# Fitting a helical minibinder to a cyanobacterial ferredoxin

This site on a ferredoxin from Cyanophyceae poses a problem of mixed chemistry. A small patch of tyrosine, proline and isoleucine lies among acidic and basic side chains, so a binder must cover nonpolar surface while meeting charges of both signs.

Target sequence: MNQEAITNLEKLGLQKIQRHIFLCADQTKPKCCSHEEGLESWNYLKRRLKELGLDQPSADPPCFVFRTKANCLRVCEGGPILLIYPEGVWYQKVTPIAIERIIQEHLLNNQIVTDYLLLRHDLPHSELNITSQNDDS

Starting 70-residue minibinder: DIAELRWELEFFIRMERRAVRRLRRAIRAASPAGRAGRPRLRRKIRRLRRELRDAERLIRSLRRRLARAA

A model of the two together, with the target as the first chain:
Amino acid sequence: MNQEAITNLEKLGLQKIQRHIFLCADQTKPKCCSHEEGLESWNYLKRRLKELGLDQPSADPPCFVFRTKANCLRVCEGGPILLIYPEGVWYQKVTPIAIERIIQEHLLNNQIVTDYLLLRHDLPHSELNITSQNDDS
Amino acid sequence: DIAELRWELEFFIRMERRAVRRLRRAIRAASPAGRAGRPRLRRKIRRLRRELRDAERLIRSLRRRLARAA
């Protein structure tokens, strides 16, 4: 059992995440947008989430947004590409201008920004089978 | 707080200037061949015009917020 990793996950407050953003940036092969464009959008997103207090757990109302810089989201056109779960919303041409709209309209007011919408697909839900663990006491 | 608003305003003024340059370049590139034969350029021009409108709204909002914070 990896206690260090479990402790780190708990310190991050991952059980309180309301949304998870993936942004395609720092690509090895900049097919969807230039490397500079991707990093510019990523740095703006990070800064704004921190300034608004959205990048840490919040109890009331819950609005904690986790974010991950991805080398590739496999969409090789129309970048920067930004994906938000759990809504399954894919945004294209996500400049810092678009990011500010996404923050204000989608993250803070639950309204999809249709001007930059590429696709929406909720992931199917599946029930996991929880098996008994060996007795330890 | 005021420093964050000023940083944002300066940032989006730069983004607006860049979008204007890109829009002008795209319009010039479309002119010699007629826009009917250049659907990718037409889409790029529409996208850049949207970005400019969004940037102008953000800049206006930030200026109002700075005025209230003063």
């Amino acid at each position: 059992m990896n206690q260090e990793a479990i402790t780190n996950l708990e310190k991050l407050g991952l059980q309180k995440i309301q949304r998870h953003i993936f942004l395609c940036a720092d690509q090895t092969k900049p097919k969807c947008c230039s490397h500079e464009e991707g990093l510019e959008s990523w740095n703006y997103l990070k800064r704004r989430l921190k300034e608004l207090g959205l990048d840490q757990p919040s109890a009331d109302p819950p609005c904690f947004v986790f974010r991950t810089k991805a080398n590739c989201l496999r969409v090789c056109e129309g970048g920067p590409i930004l994906l938000i779960y759990p809504e399954g919303v894919w945004y294209q041409k996500v400049t810092p201008i678009a990011i500010e709209r996404i923050i204000q309209e989608h993250l803070l007011n639950n309204q999809i920004v249709t001007d930059y919408l590429l696709l929406r697909h909720d992931l199917p839900h599946s029930e996991l089978n929880i098996t008994s663990q060996n007795d330890d006491s | 707080d005021i420093a964050e608003l000023r940083w944002e305003l300066e940032f989006f003024i730069r983004m607006e200037r860049r979008a204007v340059r890109r829009l002008r370049r795209a319009i010039r590139a479309a002119s010699p061949a007629g826009r009917a034969g250049r659907p990718r350029l037409r889409r790029k021009i529409r996208r850049l015009r949207r970005e400019l409108r969004d940037a102008e709204r953000l800049i206006r909002s930030l200026r109002r917020r700075l005025a209230r914070a003063a």

All structures and binding changes here are computed predictions, not laboratory measurements. Edits are always in the binder, and each design is compared with the parent sequence, the best so far.

## Design 1

The edits are isoleucine in place of Glu4 and methionine in place of Leu5 on helix 1, and glutamine in place of Glu51 on helix 2. Glu4 lies against the target's like-charged Glu51, Leu5 has no steady partner, and binder Glu51 grazes target Thr95, Ile97 and Tyr116.

The predicted effect is strongly negative. No reliable pose emerges, a loss these modest contacts do not explain.

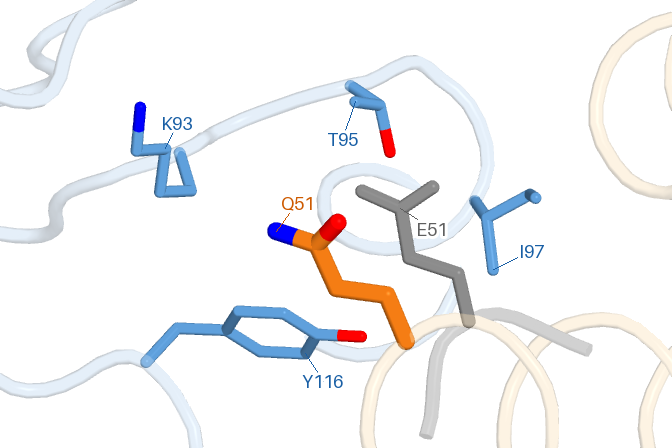
Glutamine (orange) in place of binder Glu51 (gray), overlaid on the parent pose, with target Thr95, Ile97 and Tyr116 (blue). These views use one predicted model apiece and draw its polar contacts as dashes; some don't hold up in repeat predictions, and the text doesn't count them.

## Design 2

This design has alanine in place of Glu8, glutamate in place of Phe12, asparagine in place of Arg50 and arginine in place of Glu51. Glu8 bonds to target Tyr44 and Arg48, Phe12 covers the target's Tyr44–Pro96–Ile97 patch, and Arg50 rests on target Asp115 and Tyr116.

The predicted effect is strongly negative, leaving the binder's placement uncertain. A charge against the nonpolar patch is one plausible cause.

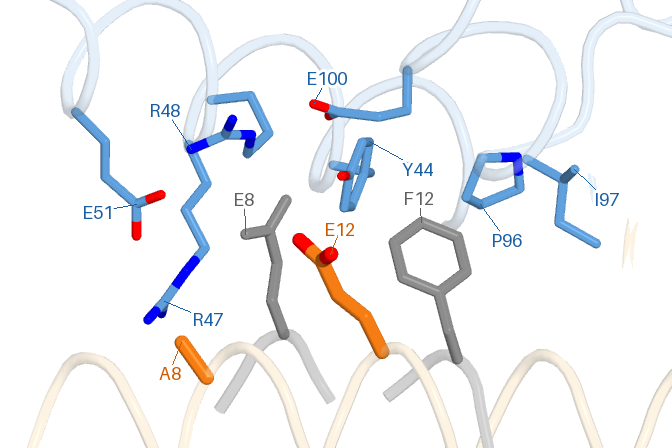
Binder Glu12 and Ala8 overlaid on the parent pose, with target Tyr44, Arg48, Pro96 and Ile97.

## Design 3

Isoleucine goes in place of Glu4, glutamine in place of Met15 and phenylalanine in place of Leu58. Met15 covers target Pro96 and Ile97, while Leu58, on helix 2, meets target Ile97 and Glu100.

Together they have a large negative predicted effect, with no dependable pose. The ring may crowd position 58, though its role is not isolated.

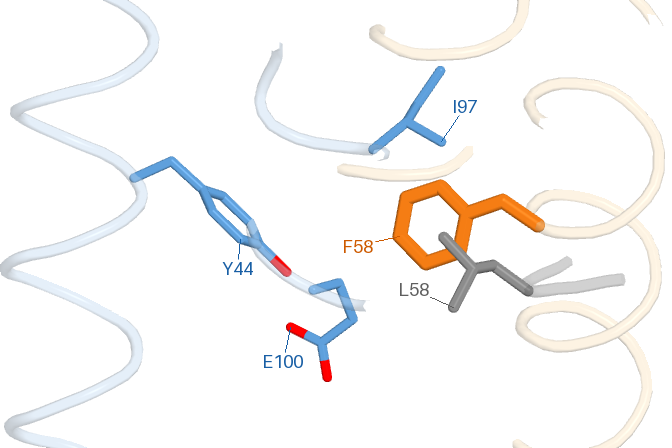
Binder Phe58 overlaid on the parent pose, with target Tyr44, Ile97 and Glu100.

## Design 4

Here lysine stands in place of Met15, asparagine in place of Arg18 and leucine in place of Ala55. Arg18 forms a salt bridge with target Glu40; the other two touch target Ile97.

The prediction is sharply negative and the pose unresolved. Added charge and bulk beside the patch may compound the loss of a salt bridge.

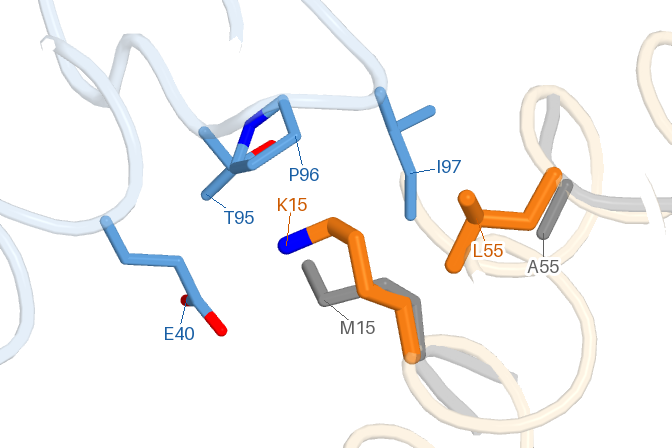
Binder Lys15 and Leu55 overlaid on the parent pose, with target Glu40, Pro96 and Ile97.

## Design 5

The edits put aspartate in place of Glu8, tyrosine in place of Phe11, alanine in place of Arg18 and lysine in place of Arg47. Phe11 lies on target Tyr44 and Pro96, and binder Arg47 against target Lys93.

A strongly negative predicted effect follows, without a reliable pose. Shortening Glu8 and Arg18 may cost their salt bridges.

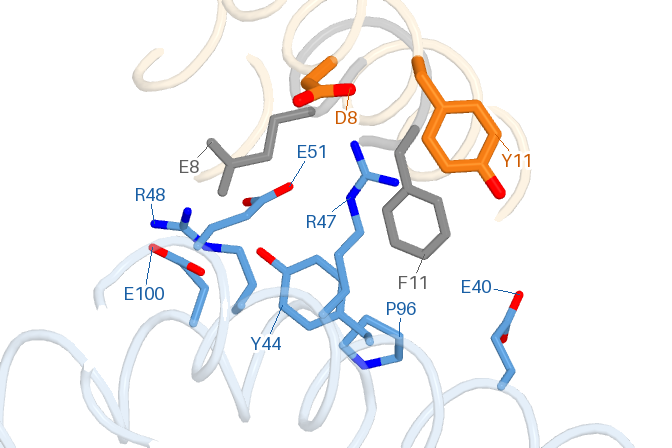
Binder Asp8 and Tyr11 overlaid on the parent pose, with target Tyr44, Arg48 and Pro96.

## Design 6

This design carries lysine in place of Arg18, histidine in place of both Arg22 and Arg50, and serine in place of Glu51. Arg18 and Arg22 pair with target Glu40 and Glu37, respectively.

The predicted effect is strongly negative, and no trustworthy pose results. Histidine, shorter and mostly neutral, may substitute poorly for arginine.

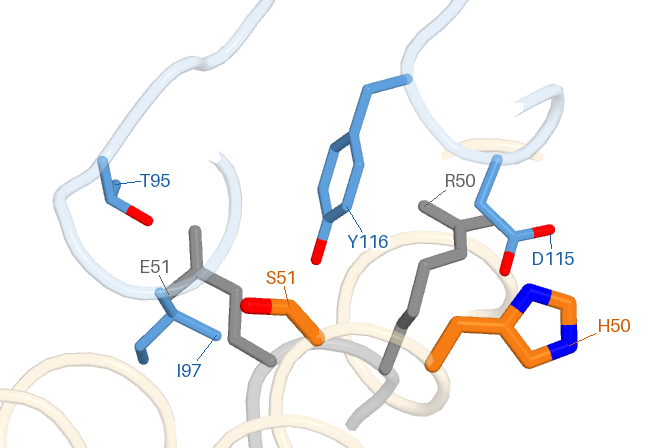
Binder His50 and Ser51 with target Thr95, Ile97, Asp115 and Tyr116.

## Design 7

Isoleucine appears in place of both Glu4 and Leu58, and glutamine in place of both Met15 and Glu51. All but Glu4 border target Ile97.

The predicted effect is negative. Gln15 keeps methionine's packing and hydrogen-bonds to target Glu40, Ile58 keeps leucine's partners, and Gln51 meets target Tyr116. Binder Glu8 shifts its salt bridge from target Arg48 to Arg47, and binder Trp7 leaves target Tyr44, which may outweigh the gains.

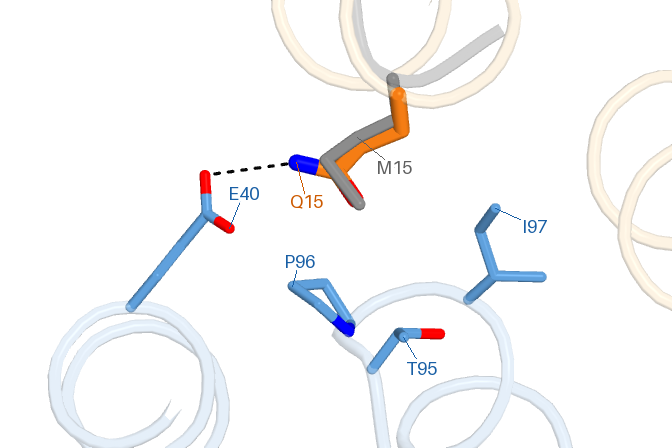
Binder Gln15 with target Glu40, Pro96 and Ile97.

## Design 8

The edits are tyrosine in place of Glu4, isoleucine in place of Glu8 and phenylalanine in place of Ala55. The old residues touch target Glu51, Arg48 and Ile97, respectively.

The predicted effect is heavily negative, with no settled placement. Isoleucine cannot make glutamate's polar bonds, and phenylalanine may overfill alanine's space.

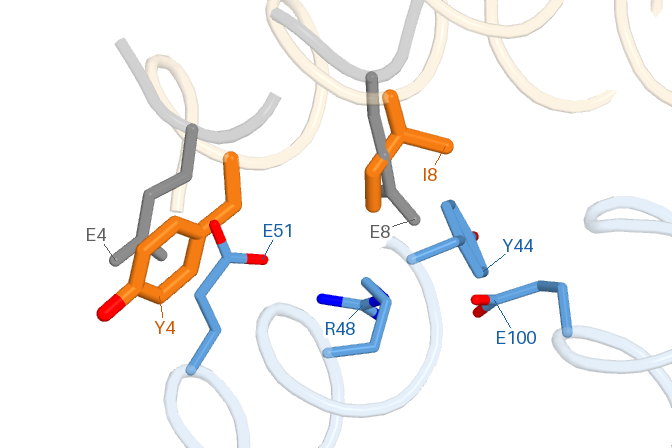
Binder Ile8 and Tyr4 with target Tyr44, Arg48 and Glu51.

## Design 9

Glutamine goes in place of both Glu8 and Met15, and phenylalanine in place of Arg50. Glu8 pairs with target Arg48 but also sits near the target's acidic Glu100.

The predicted effect is positive, and this becomes the parent sequence. Gln8 hydrogen-bonds to target Tyr44 and Glu100, plausibly trading a salt bridge for relief from repulsion. Gln15 bonds to target Glu40, and Phe50 keeps arginine's contact with target Asp115 and Tyr116. No single edit can take the credit.

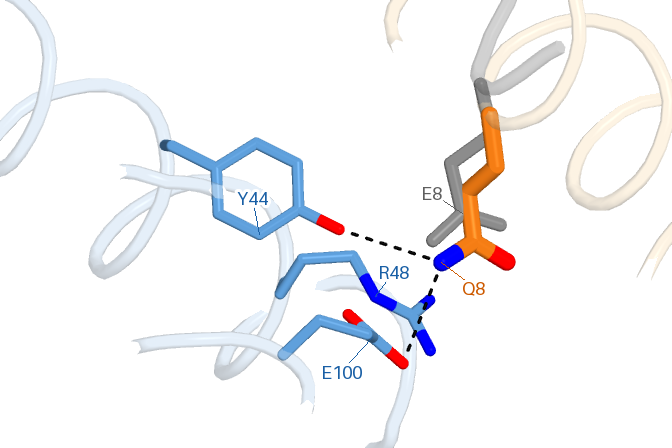
Binder Gln8 with target Tyr44, Arg48 and Glu100.

## Design 10

This design has valine in place of Ile2, isoleucine in place of Glu4 and histidine in place of Glu51. Ile2 has no steady partner, Glu4 adjoins target Glu51, and binder Glu51 now rests on target Ile97.

The predicted effect is roughly neutral, so the parent sequence stays. Ile4 touches target Glu51, and His51 only brushes target Thr95 and Ile97. These positions may contribute little here, or the edits may cancel.

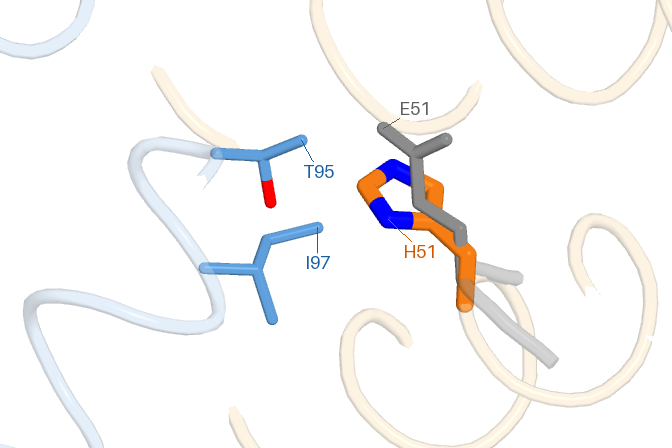
Binder His51 with target Thr95 and Ile97.

## Design 11

The edits put isoleucine in place of Phe12, arginine in place of Gln15, leucine in place of Phe50 and asparagine in place of Asp54. Phe12 covers the patch, while Asp54 pairs with target Arg101 and hydrogen-bonds to target Tyr116.

The predicted effect is strongly negative. The binder docks differently, with Asn54 bonding to target Tyr44 and Arg47 and Ile12 retaining only target Ile97. Losing both ring and carboxylate may unseat the original pose.

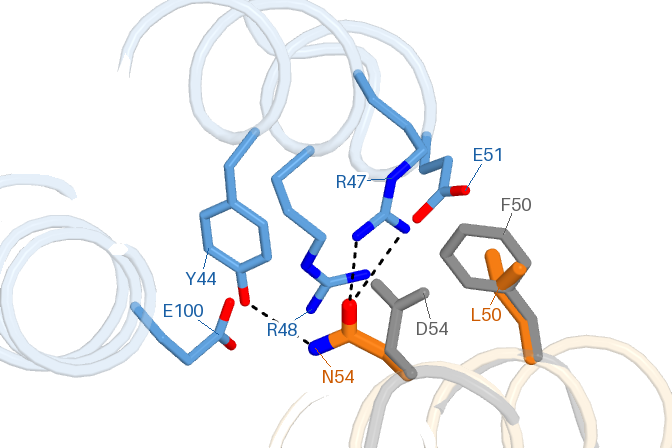
Binder Asn54 and Leu50, with the parent overlaid on this design's pose, and target Tyr44, Arg47 and Glu51.

## Design 12

Glutamate stands in place of Gln8, tyrosine in place of Phe11, isoleucine in place of Gln15 and lysine in place of Leu58. Gln8 and Leu58 meet target Glu100, Phe11 the patch, and Gln15 target Glu40.

The prediction is steeply negative. In an altered pose, Tyr11 bonds to target Glu105, Glu8 has no steady partner, and Lys58 nears the target's like-charged Arg48. More polarity around the patch may disfavor the original fit.

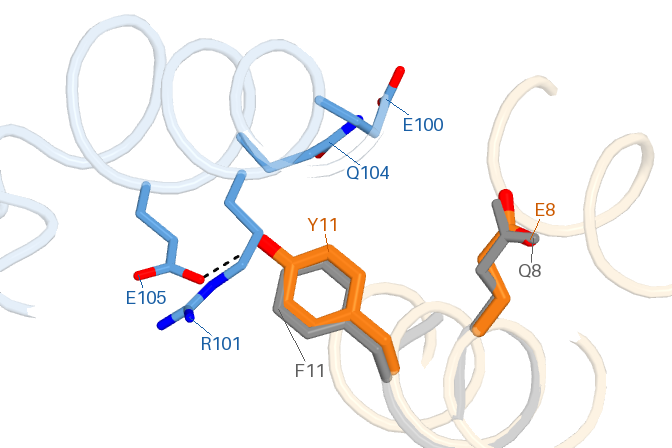
Binder Tyr11 and Glu8, with the parent overlaid on this design's pose, and target Arg101, Gln104 and Glu105.

## Design 13

Lysine goes in place of Gln8, tyrosine in place of Phe12 and glutamine in place of Asp54. Gln8 and Phe12 contact target Tyr44 and Glu100; Asp54 holds target Arg101.

The predicted effect is large and negative, with no credible pose. A buried hydroxyl or the lost salt bridge could contribute.

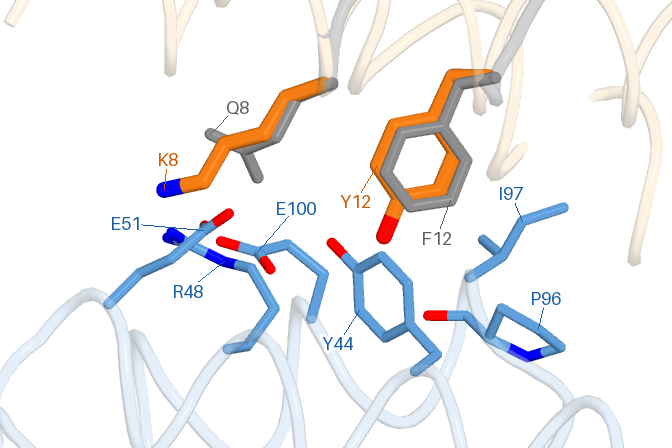
Binder Tyr12 and Lys8 overlaid on the parent pose, with target Tyr44, Arg48 and Pro96.

## Design 14

The edits are tyrosine in place of Gln8, lysine in place of Arg18, valine in place of Phe50 and glutamine in place of Arg57. Gln8 bonds to target Tyr44 and Glu100, Arg18 pairs with target Glu40, and Phe50 covers target Asp115 and Tyr116. Arg57 has no steady partner.

With a positive predicted effect, this becomes the parent sequence. Tyr8 lies along target Tyr44, Arg47, Arg48 and Glu51, hydrogen-bonding to that Arg47 and Glu51. Lys18 keeps the salt bridge, and Val50 touches target Asp115. Binder Gln15 settles onto the patch, and binder Glu51 bonds to target Thr95. A ring with a polar tip plausibly suits the target's long charged side chains, although tyrosine is not tested alone.

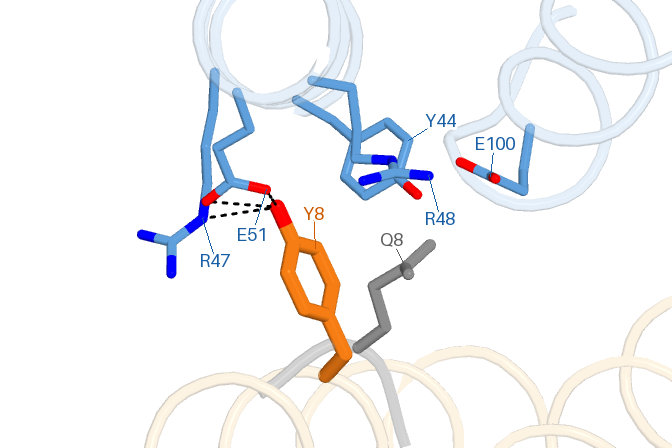
Binder Tyr8 with target Tyr44, Arg47, Arg48 and Glu51.

## Design 15

This design has arginine in place of both Tyr8 and Leu58, glutamine in place of Glu51 and glycine in place of Ala55. Tyr8 lines the target helix bearing Tyr44; the others surround target Ile97.

The predicted effect is strongly negative. The binder shifts, bringing Arg8 to target Leu108 and Arg58 to target Arg48 and Glu100. Lost packing on both binder helices is a likely cause.

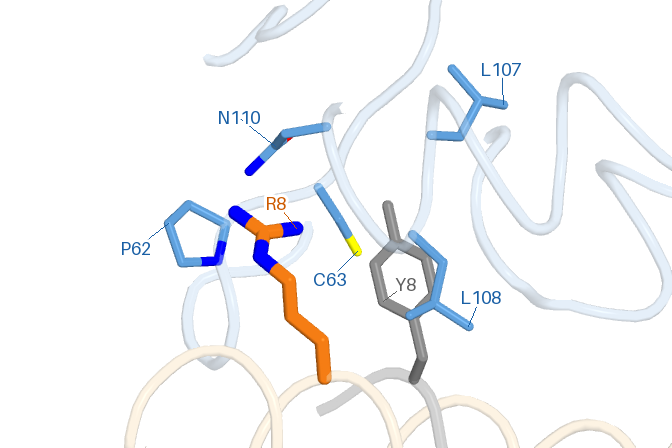
Binder Arg8, with the parent overlaid on this design's pose, and target Leu107 and Leu108.

## Design 16

Glutamine appears in place of both Arg6 and Tyr8, arginine in place of Trp7 and tyrosine in place of Val50. Trp7 and Tyr8 lean on target Arg47 and Val50 on target Asp115, while Arg6 has no steady partner.

A strongly negative predicted effect results. Arg7 pairs with target Glu51 but nears target Arg47, Gln8 keeps only target Tyr44 and Arg48, and Tyr50 touches target Asp115. New salt bridges apparently cannot replace the aromatic packing.

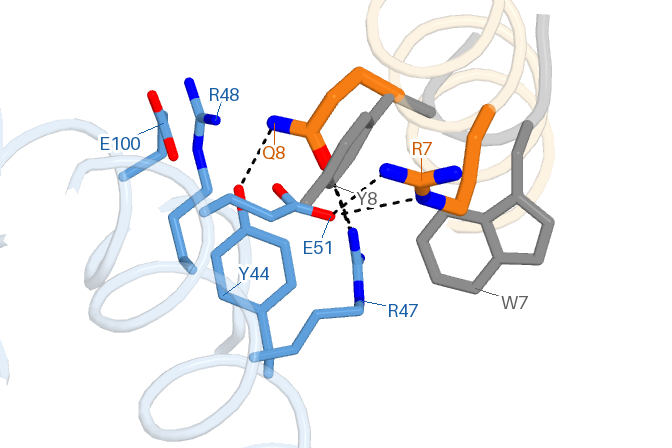
Binder Gln8 and Arg7 with target Tyr44, Arg47, Arg48 and Glu51.

## Design 17

The edits put isoleucine in place of Glu4, glutamine in place of Arg6 and asparagine in place of Val50. Only Val50 sits directly against the target, at Asp115.

The predicted effect is negative. Asn50 merely skims target Asp115 and Tyr116, and Ile4 and Gln6 make no lasting contact. Looser packing at position 50 may be responsible.

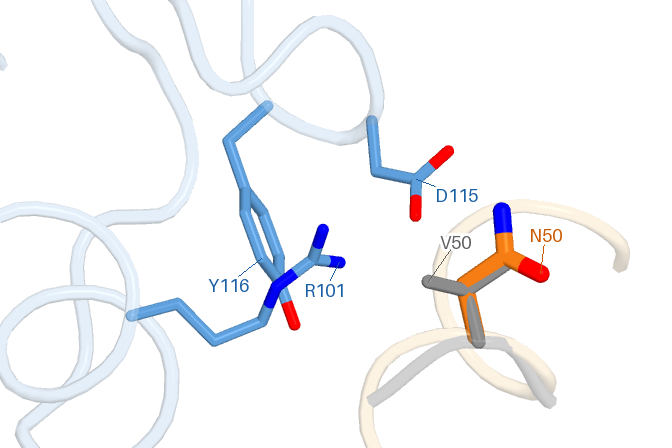
Binder Asn50 with target Arg101, Asp115 and Tyr116.

## Design 18

Glutamine goes in place of Tyr8, alanine in place of Ser31 and tyrosine in place of Val50. Tyr8 bonds to target Arg47 and Glu51, Val50 meets target Asp115, and Ser31 has no steady partner.

The prediction is strongly negative. Gln8 bonds to target Tyr44 and Glu100, while Tyr50 finds no stable contact. Glutamine probably covers less surface than Tyr8, but position 50 may share the blame.

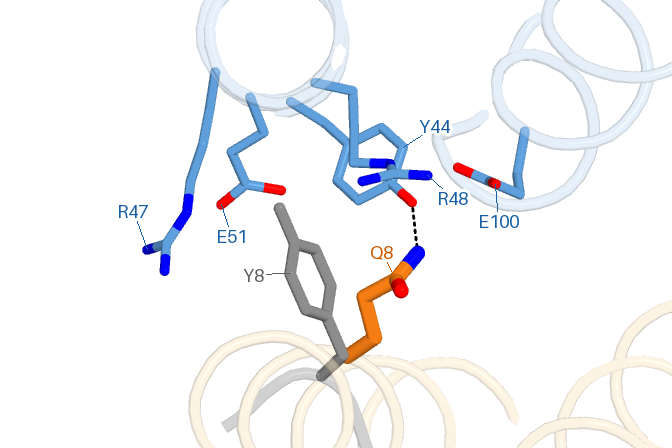
Binder Gln8 with target Tyr44, Arg48 and Glu100.

## Design 19

This design carries methionine in place of Leu5, asparagine in place of Arg47 and tyrosine in place of Val50. Leu5 has no steady partner, binder Arg47 grazes target Gln92 and Lys93, and Val50 meets target Asp115.

The predicted effect is strongly negative, with no reliable pose. Every design with Tyr50 fares badly, though always alongside other edits, and the earlier tolerance of Phe50 argues against size alone.

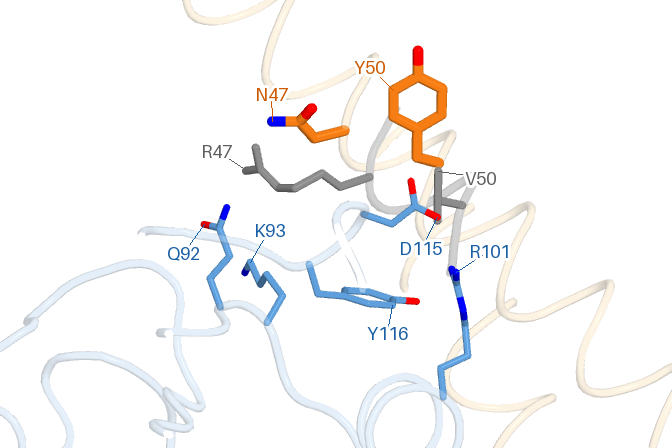
Binder Tyr50 and Asn47 overlaid on the parent pose, with target Lys93, Asp115 and Tyr116.

## What the target asks of a binder

Design 14 is the best overall, with a strongly positive predicted effect relative to the start. It carries Tyr8, Lys18, Val50 and Gln57, plus Gln15 from design 9.

Final sequence: DIAELRWYLEFFIRQERKAVRRLRRAIRAASPAGRAGRPRLRRKIRRLRVELRDAEQLIRSLRRRLARAA

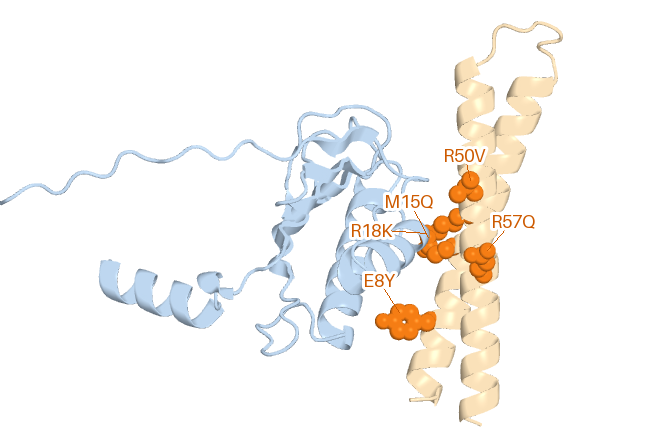
The final complex, with the target pale blue, the binder pale orange and side chains that differ from the start as orange spheres.

The predictions favor a nonpolar core over target Tyr44, Pro96 and Ile97, built from binder Phe11, Phe12, a small Ala55 and an aliphatic Leu58. Beside it, they favor aromatics at binder positions 7 and 8, with tyrosine at 8 both packing and hydrogen-bonding.

At the rim, they favor matched polar partners: binder Gln15 and a basic residue at 18 for target Glu40, binder Glu51 for target Thr95, and binder Asp54 for target Arg101 and Tyr116. Valine suits position 50.

They disfavor charge at positions 12, 15 or 58, bulk at 55, neutral amides at 54 and tyrosine at 50. Removing the like charge at binder Glu4 brings no predicted gain in any combination tried. Because every design combines edits, each of these preferences remains an inference.